The target was an RNA-binding S4 domain-containing protein from Pseudomonadota.

Target sequence: MRALSSSAWFAIGVAPLDVLERQRLDKWLWHARVVRARAQAAALVEAGYVRVNGLRQTSPGHPLRIADVLTIRLDGGIRILKITGFAERRGGSTVARALYDDLSDVSGGTGA

Starting minibinder sequence: SLQDIIDFVLELADENGPEFADEALDFLDSLTDEIDYLVELRKGDEEFRRRAIEVQESIGDIMDALPEWLDAQ

Backbone model:
């Protein structure tokens, strides 16, 4: 069932409903609260610290899909996140946590 | 001028109250799309990119604070 207001979104040059099944890598990293500013996500990607499904991705606008697996190299270590959703806008921590399964916690998340 | 747009959204939120909050949050999120587009158009301009980061951090801070600010009105 398609949303009835898609033509209104085109009229203002925004199509948020179309991005619900795909989203830019940099915007997703910001929505998921991996970074605090979207331009910081772009810098991280351009520097080669992000892989999508095992392949280094340097394009911040790379479209993500549900079930993509991100490997992200951060100051605090490596995070491995499987995309489970896209938000229409950046929410709080609970909303952000719902956007992925954190696969990196297998090595230490339950006992330590 | 980008700060002017942010100030305008805050003014509208103050005038319209909590009912405007969802629209303001959606607008602010979409504004990061516009800023990102401008950064791509000016690829290589590090000063512009640095300023864009500052604005996007402010946008995020405003979005985090806006619901509480409106409830306090």

All structures and binding outcomes described here were computed predictions, not laboratory measurements.

The first step was Q56E, in helix 3 of the binder, where the glutamine hydrogen-bonded to the backbone of target A39. By the model's reckoning, the variant was a far stronger binder than the starting design. The glutamate kept that bond, added one to the backbone of target R38, and settled against A37 and R38. Backbone NH groups at the start of a helix are good partners for a carboxylate, which may explain the gain. This design became the baseline.

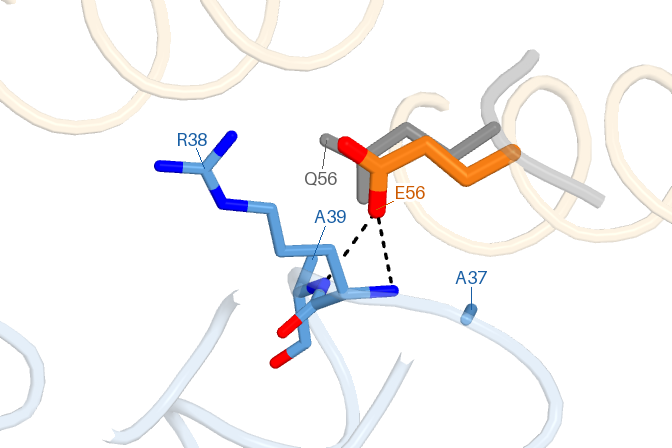
Q56E beside target A37, R38 and A39, with the old side chain in gray, the new one in orange and target residues in blue. Dashes in these pictures mark polar contacts in a single prediction; the discussion ignores those that don't recur across predictions.

Next came D36N, in binder helix 2. The aspartate lay against target R38 and formed salt bridges with R24 and R38, but also sat near the target's negatively charged D26. With D36N, the binder was expected to bind more tightly, and the swap was carried forward. The asparagine gave up the salt bridges and still rested on R38. Relief from the repulsion with D26 apparently outweighed the lost attraction.

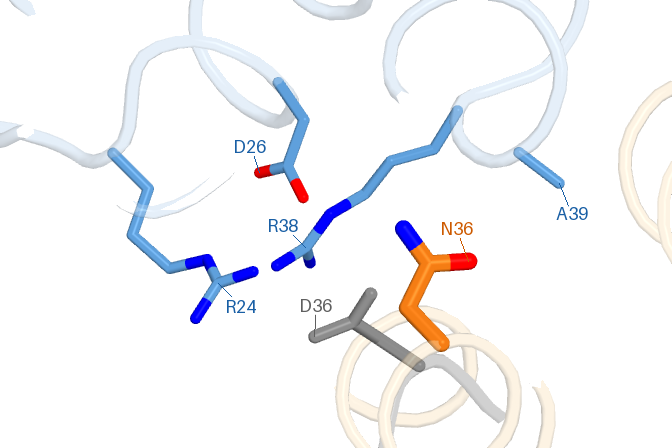
D36N with target R24, D26, R38 and A39.

The following step paired L25D in helix 2 with D61Q in helix 3. The leucine leaned on target R89, and the aspartate made a salt bridge with target R36. Together the swaps gave what was likely a far poorer binder than the baseline, and both were dropped. The variant could not be placed reliably on the target, so its contacts were unknown. Losing either the nonpolar contact or the charge pair could have been responsible.

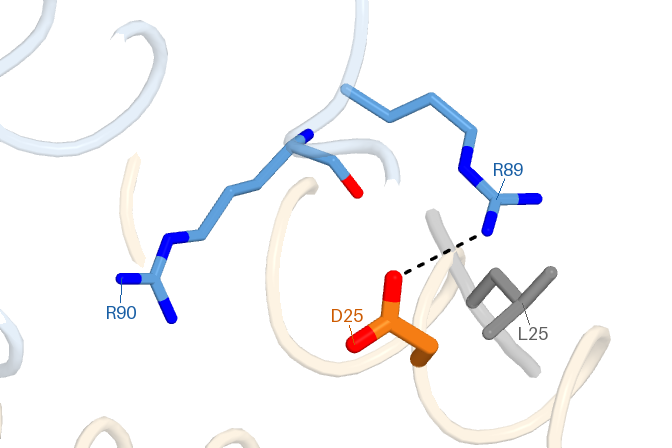
L25D with target R89 and R90.

T32V altered a helix 2 threonine that touched target W30 and hydrogen-bonded to target R38. Here the swap kept predicted binding about steady. Valine, similar in shape but lacking the hydroxyl, lay against both W30 and R38, while binder N36 gained a hydrogen bond to the backbone of target A39 and binder E56 came to rest on that alanine. The threonine's hydrogen bond thus seemed replaceable by other contacts. The baseline retained T32.

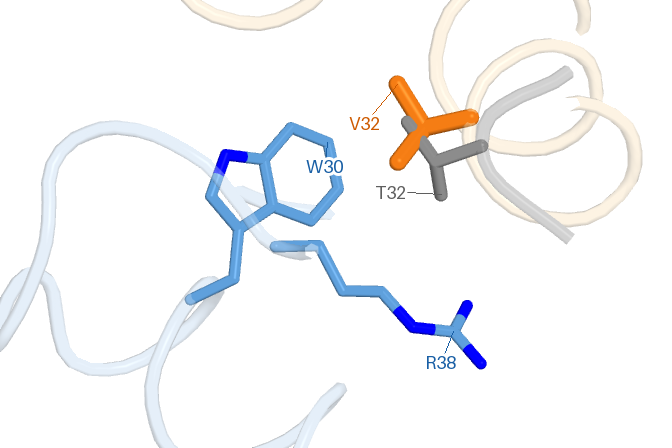
T32V with target W30 and R38.

M63Q and P67I were then made together in helix 3. The methionine rested on target W30, whereas the proline had no lasting contact with the target. Predicted binding after these swaps was greatly improved, and both entered the baseline. Q63 stayed on W30 and also reached target R90, I67 lay across target G91 and G92, and binder D22 gained a backbone hydrogen bond with target R89. Glycines leave a loop's backbone exposed, so a nonpolar side chain can approach closely. Better coverage of this loop was a plausible cause, as was removing a proline from a helix, but the credit could not be assigned to either swap alone.

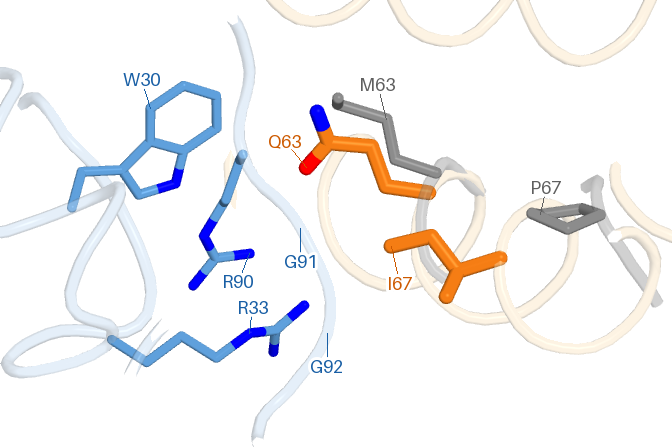
M63Q and P67I with target W30, R33, R90, G91 and G92.

I53L changed a helix 3 isoleucine that nestled against target A37, A39 and Q40. The model judged this variant a weaker binder than the baseline, so I53 stayed. Leucine touched only Q40, and elsewhere binder R49 left target A43 and binder E57 lost its salt bridge with target R36. Since the two side chains are the same size, shape was the probable cause: leucine branches one carbon farther from the backbone and seemed to fit this patch less well.

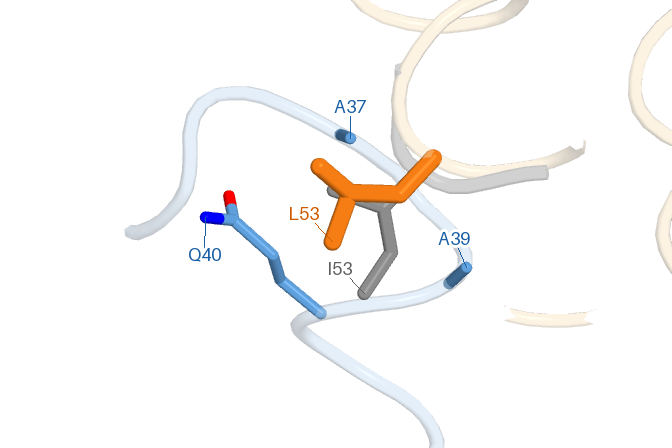
I53L with target A37, A39 and Q40.

Farther along helix 3, D64Y replaced an aspartate that formed a salt bridge with target R33. With the tyrosine, the binder was expected to bind less tightly, and the swap was set aside. Y64 only grazed target R33 and S93. Binder Q63 lost contact with target R90, and binder T32 traded its hydrogen bond to target R38 for simple packing. The ring apparently found no surface that could repay the lost charge pair.

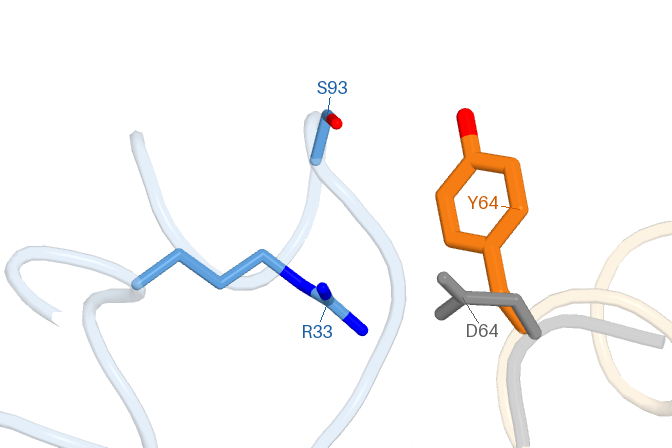
D64Y with target R33 and S93.

N36D returned binder position 36 to its original residue. In the current baseline, the asparagine lay on target R38 and hydrogen-bonded to the backbone of A39. The reversion made what was likely a poorer binder, and it was not adopted. Aspartate kept the contact with R38 and formed a salt bridge to it, but lost the backbone bond and again sat near target D26. This agreed with the earlier comparison and suggested that a salt bridge can be a poor bargain when a like charge lies beside it.

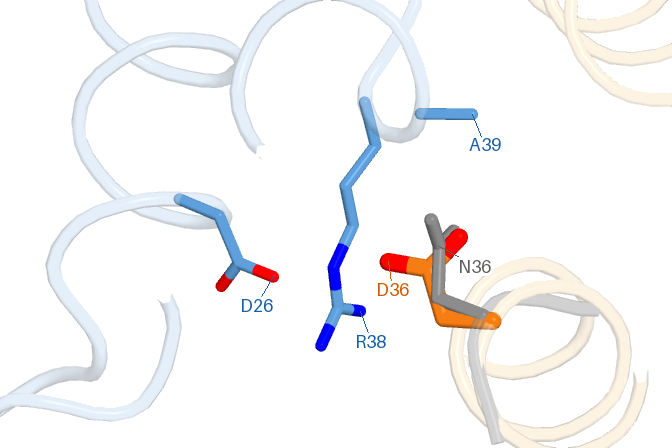
N36D with target D26, R38 and A39.

N36W put a tryptophan in place of the same asparagine, next to target R38 and A39. Here the swap lowered predicted binding, and N36 remained. The tryptophan leaned on target R24 instead of either former partner. Binder E40 lost its salt bridge with R24 and exchanged one acidic neighbor on the target, D26, for another, E46. The bulky ring probably could not be accommodated without shifting this end of the interface.

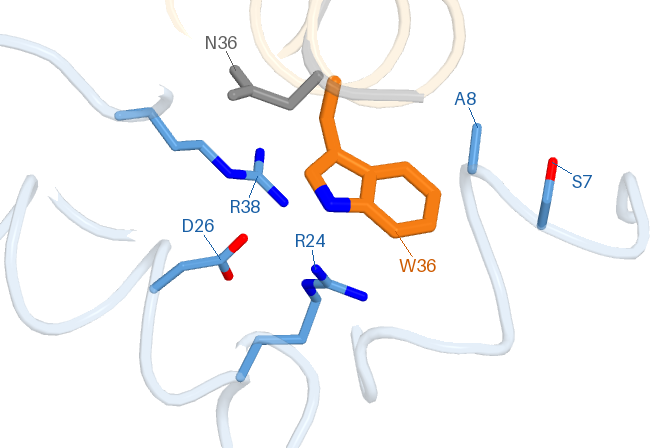
N36W with target S7, A8, R24, D26 and R38, the old binder laid onto the new pose.

D29E lengthened a well-connected helix 2 residue. The aspartate made a salt bridge with target K27, lay against W30 and R89, and hydrogen-bonded to H31 and the backbone of R90. Modelled binding after the swap was essentially unchanged, and the baseline kept D29. Glutamate reproduced all those contacts, although binder T32 lost its hydrogen bond to target R38. The site seemed able to accept a carboxylate on either length of side chain.

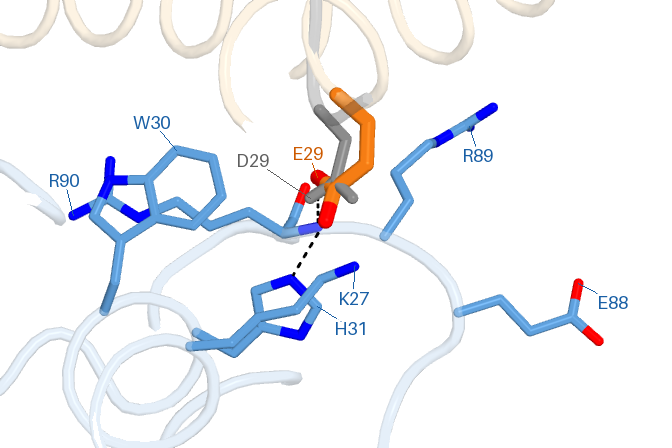
D29E with target K27, W30, H31, E88, R89 and R90.

N36K brought a positive charge to the binder position where asparagine met target R38 and the A39 backbone. The swap was a large predicted loss for binding and was discarded. No dependable arrangement of the complex emerged, so any explanation rested on the baseline structure. Although lysine might have paired with target D26, it would also have been near R24 and R38. Taken together, the variants at position 36 suggested that this patch of mixed charges suited a small, neutral, polar residue.

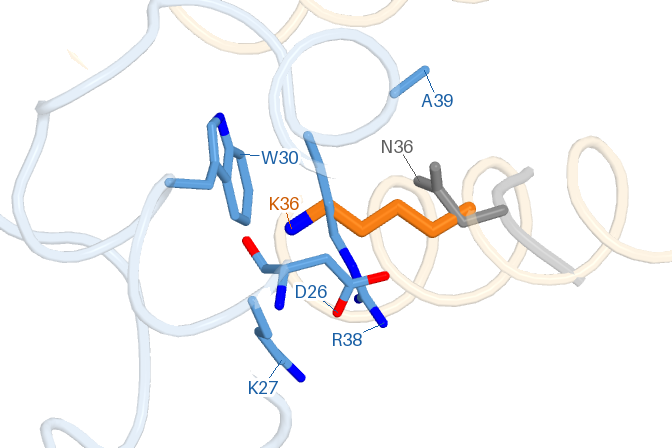
N36K with target D26, K27, W30, R38 and A39, the variant laid onto the earlier design's pose.

Another step combined D64Y with I67N in helix 3. The aspartate paired with target R33, and the isoleucine covered target G91 and G92. By the model's estimate, the variant was a far weaker binder than the baseline, and neither swap was kept. Y64 had no steady partner, and N67 touched only G92. Also lost were the salt bridge from binder D29 to target K27, the hydrogen bond from binder T32 to target R38, and the contact of binder Q63 with target R90. Because D64Y alone had cost less, I67N probably added to the damage, perhaps because a smaller, polar side chain held the glycine loop poorly.

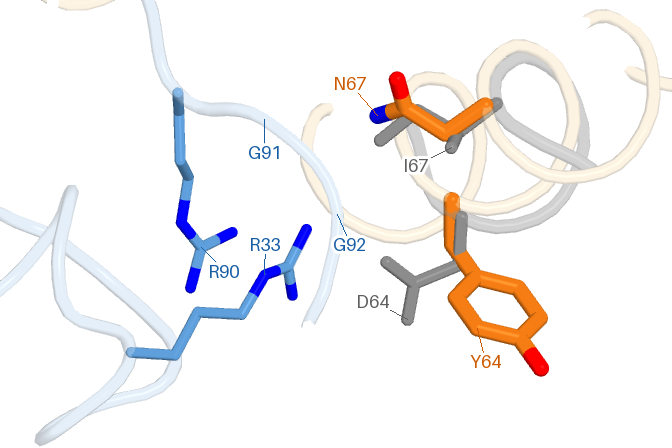
I67N and D64Y with target R33, R90, G91 and G92.

D33E in helix 2 was tried alongside E56I in helix 3. The aspartate formed salt bridges with target K27 and R38, while the glutamate lay against target A37 and R38 and hydrogen-bonded to the backbone of R38 and A39. With both swaps, the binder was expected to bind much less tightly, and the baseline stood. The model found no convincing placement for the variant. Isoleucine's side chain cannot form hydrogen bonds, which made E56I a reasonable suspect, but the longer acid at position 33 might also have contributed.

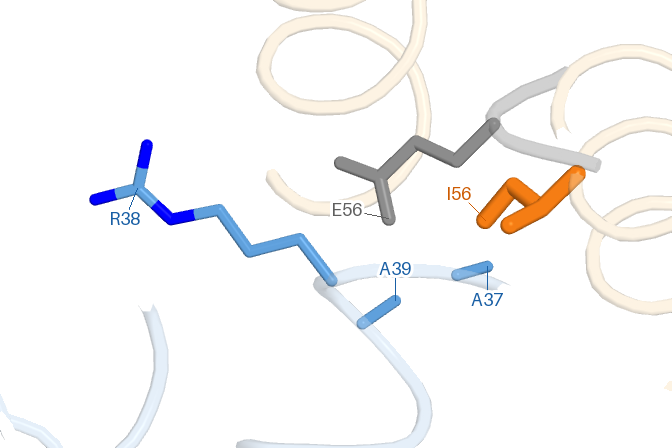
E56I with target A37, R38 and A39.

I53V trimmed the binder isoleucine that sat against target A37, A39 and Q40. The result was likely on par with the baseline, which kept I53. Valine preserved all of those contacts. Like isoleucine, and unlike leucine, it branches at the beta carbon, so bulk close to the backbone appeared to matter more here than overall size.

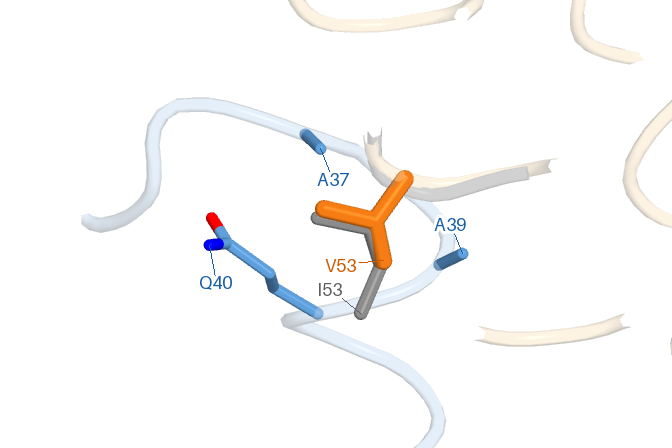
I53V with target A37, A39 and Q40.

T32E placed an acid where the binder's threonine touched target W30 and hydrogen-bonded to R38. Here the swap lowered computed binding and was rejected. Glutamate stayed on W30 but made neither a hydrogen bond nor a salt bridge with R38. Binder E56 gained contact with target A39, while binder Q63 lost target R90. As valine had been tolerated, the missing hydroxyl was an unlikely explanation by itself. More probably, a long, charged side chain fitted poorly in a space suited to a compact one.

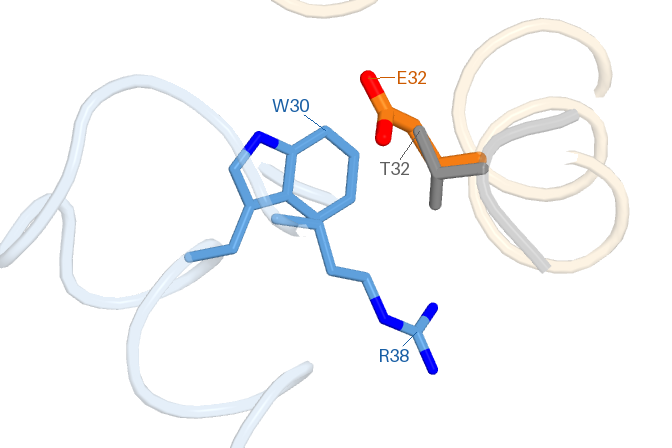
T32E with target W30 and R38.

L25G removed the helix 2 side chain that leaned on target R89. Predicted binding after the swap was reduced, and L25 was retained. Glycine scarcely reached R89, and binder T32 lost its hydrogen bond to target R38. Leucine probably offered a nonpolar surface for the arginine to lie on, which neither glycine nor the aspartate tried earlier could supply. Glycine may also have loosened the helix.

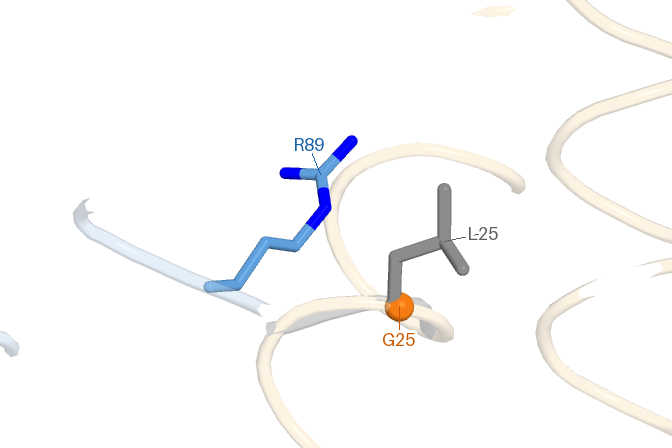
L25G with target R89, the old binder laid onto the new pose.

The best design overall carried D36N, Q56E, M63Q and P67I. It was predicted to bind far better than the starting design, and its interface was modelled with confidence.

Final sequence: SLQDIIDFVLELADENGPEFADEALDFLDSLTDEINYLVELRKGDEEFRRRAIEVEESIGDIQDALIEWLDAQ

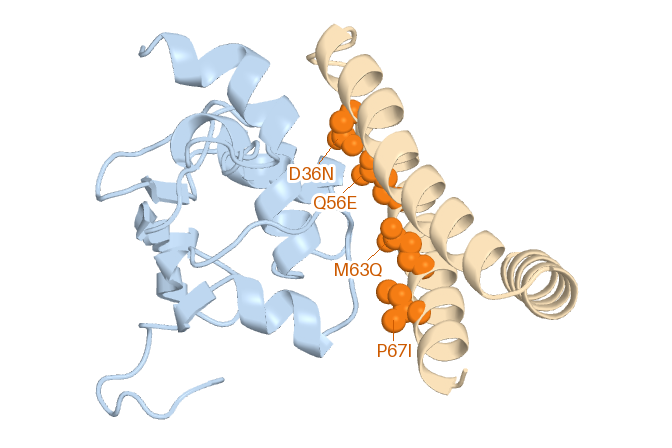
The whole final complex, with the target in pale blue, the binder in pale orange and the side chains that differ from the start as orange spheres.

The predictions favored a binder that met this target's many basic residues with well-placed acids. On helix 2, binder D22 and D26 paired with target R89, D29 with K27, D33 with K27 and R38, and E40 with R24. On helix 3, binder E57 and D61 paired with target R36 and D64 with R33, while binder R49 met the target's acidic E46. Most of these pairs were not tested singly, but glutamate served as well as aspartate at position 29, and aspartate was preferred to tyrosine at 64. The clearest gain from a single swap came from glutamate at 56, which engaged the backbone of target R38 and A39.

Between the charges, the predictions favored close-fitting, uncharged binder side chains: leucine at 25 against target R89, threonine or valine at 32 against W30, asparagine at 36 against R38, and isoleucine or valine at 53 against A37, A39 and Q40. Glutamine at 63 and isoleucine at 67 were favored as a pair, covering target W30 and the loop from R90 to G92. The changes to avoid were a charge of either sign or a bulky ring at 36, a long acid at 32, leucine at 53 and glycine at 25, along with, less certainly, a small polar residue at 67 or a nonpolar one at 56.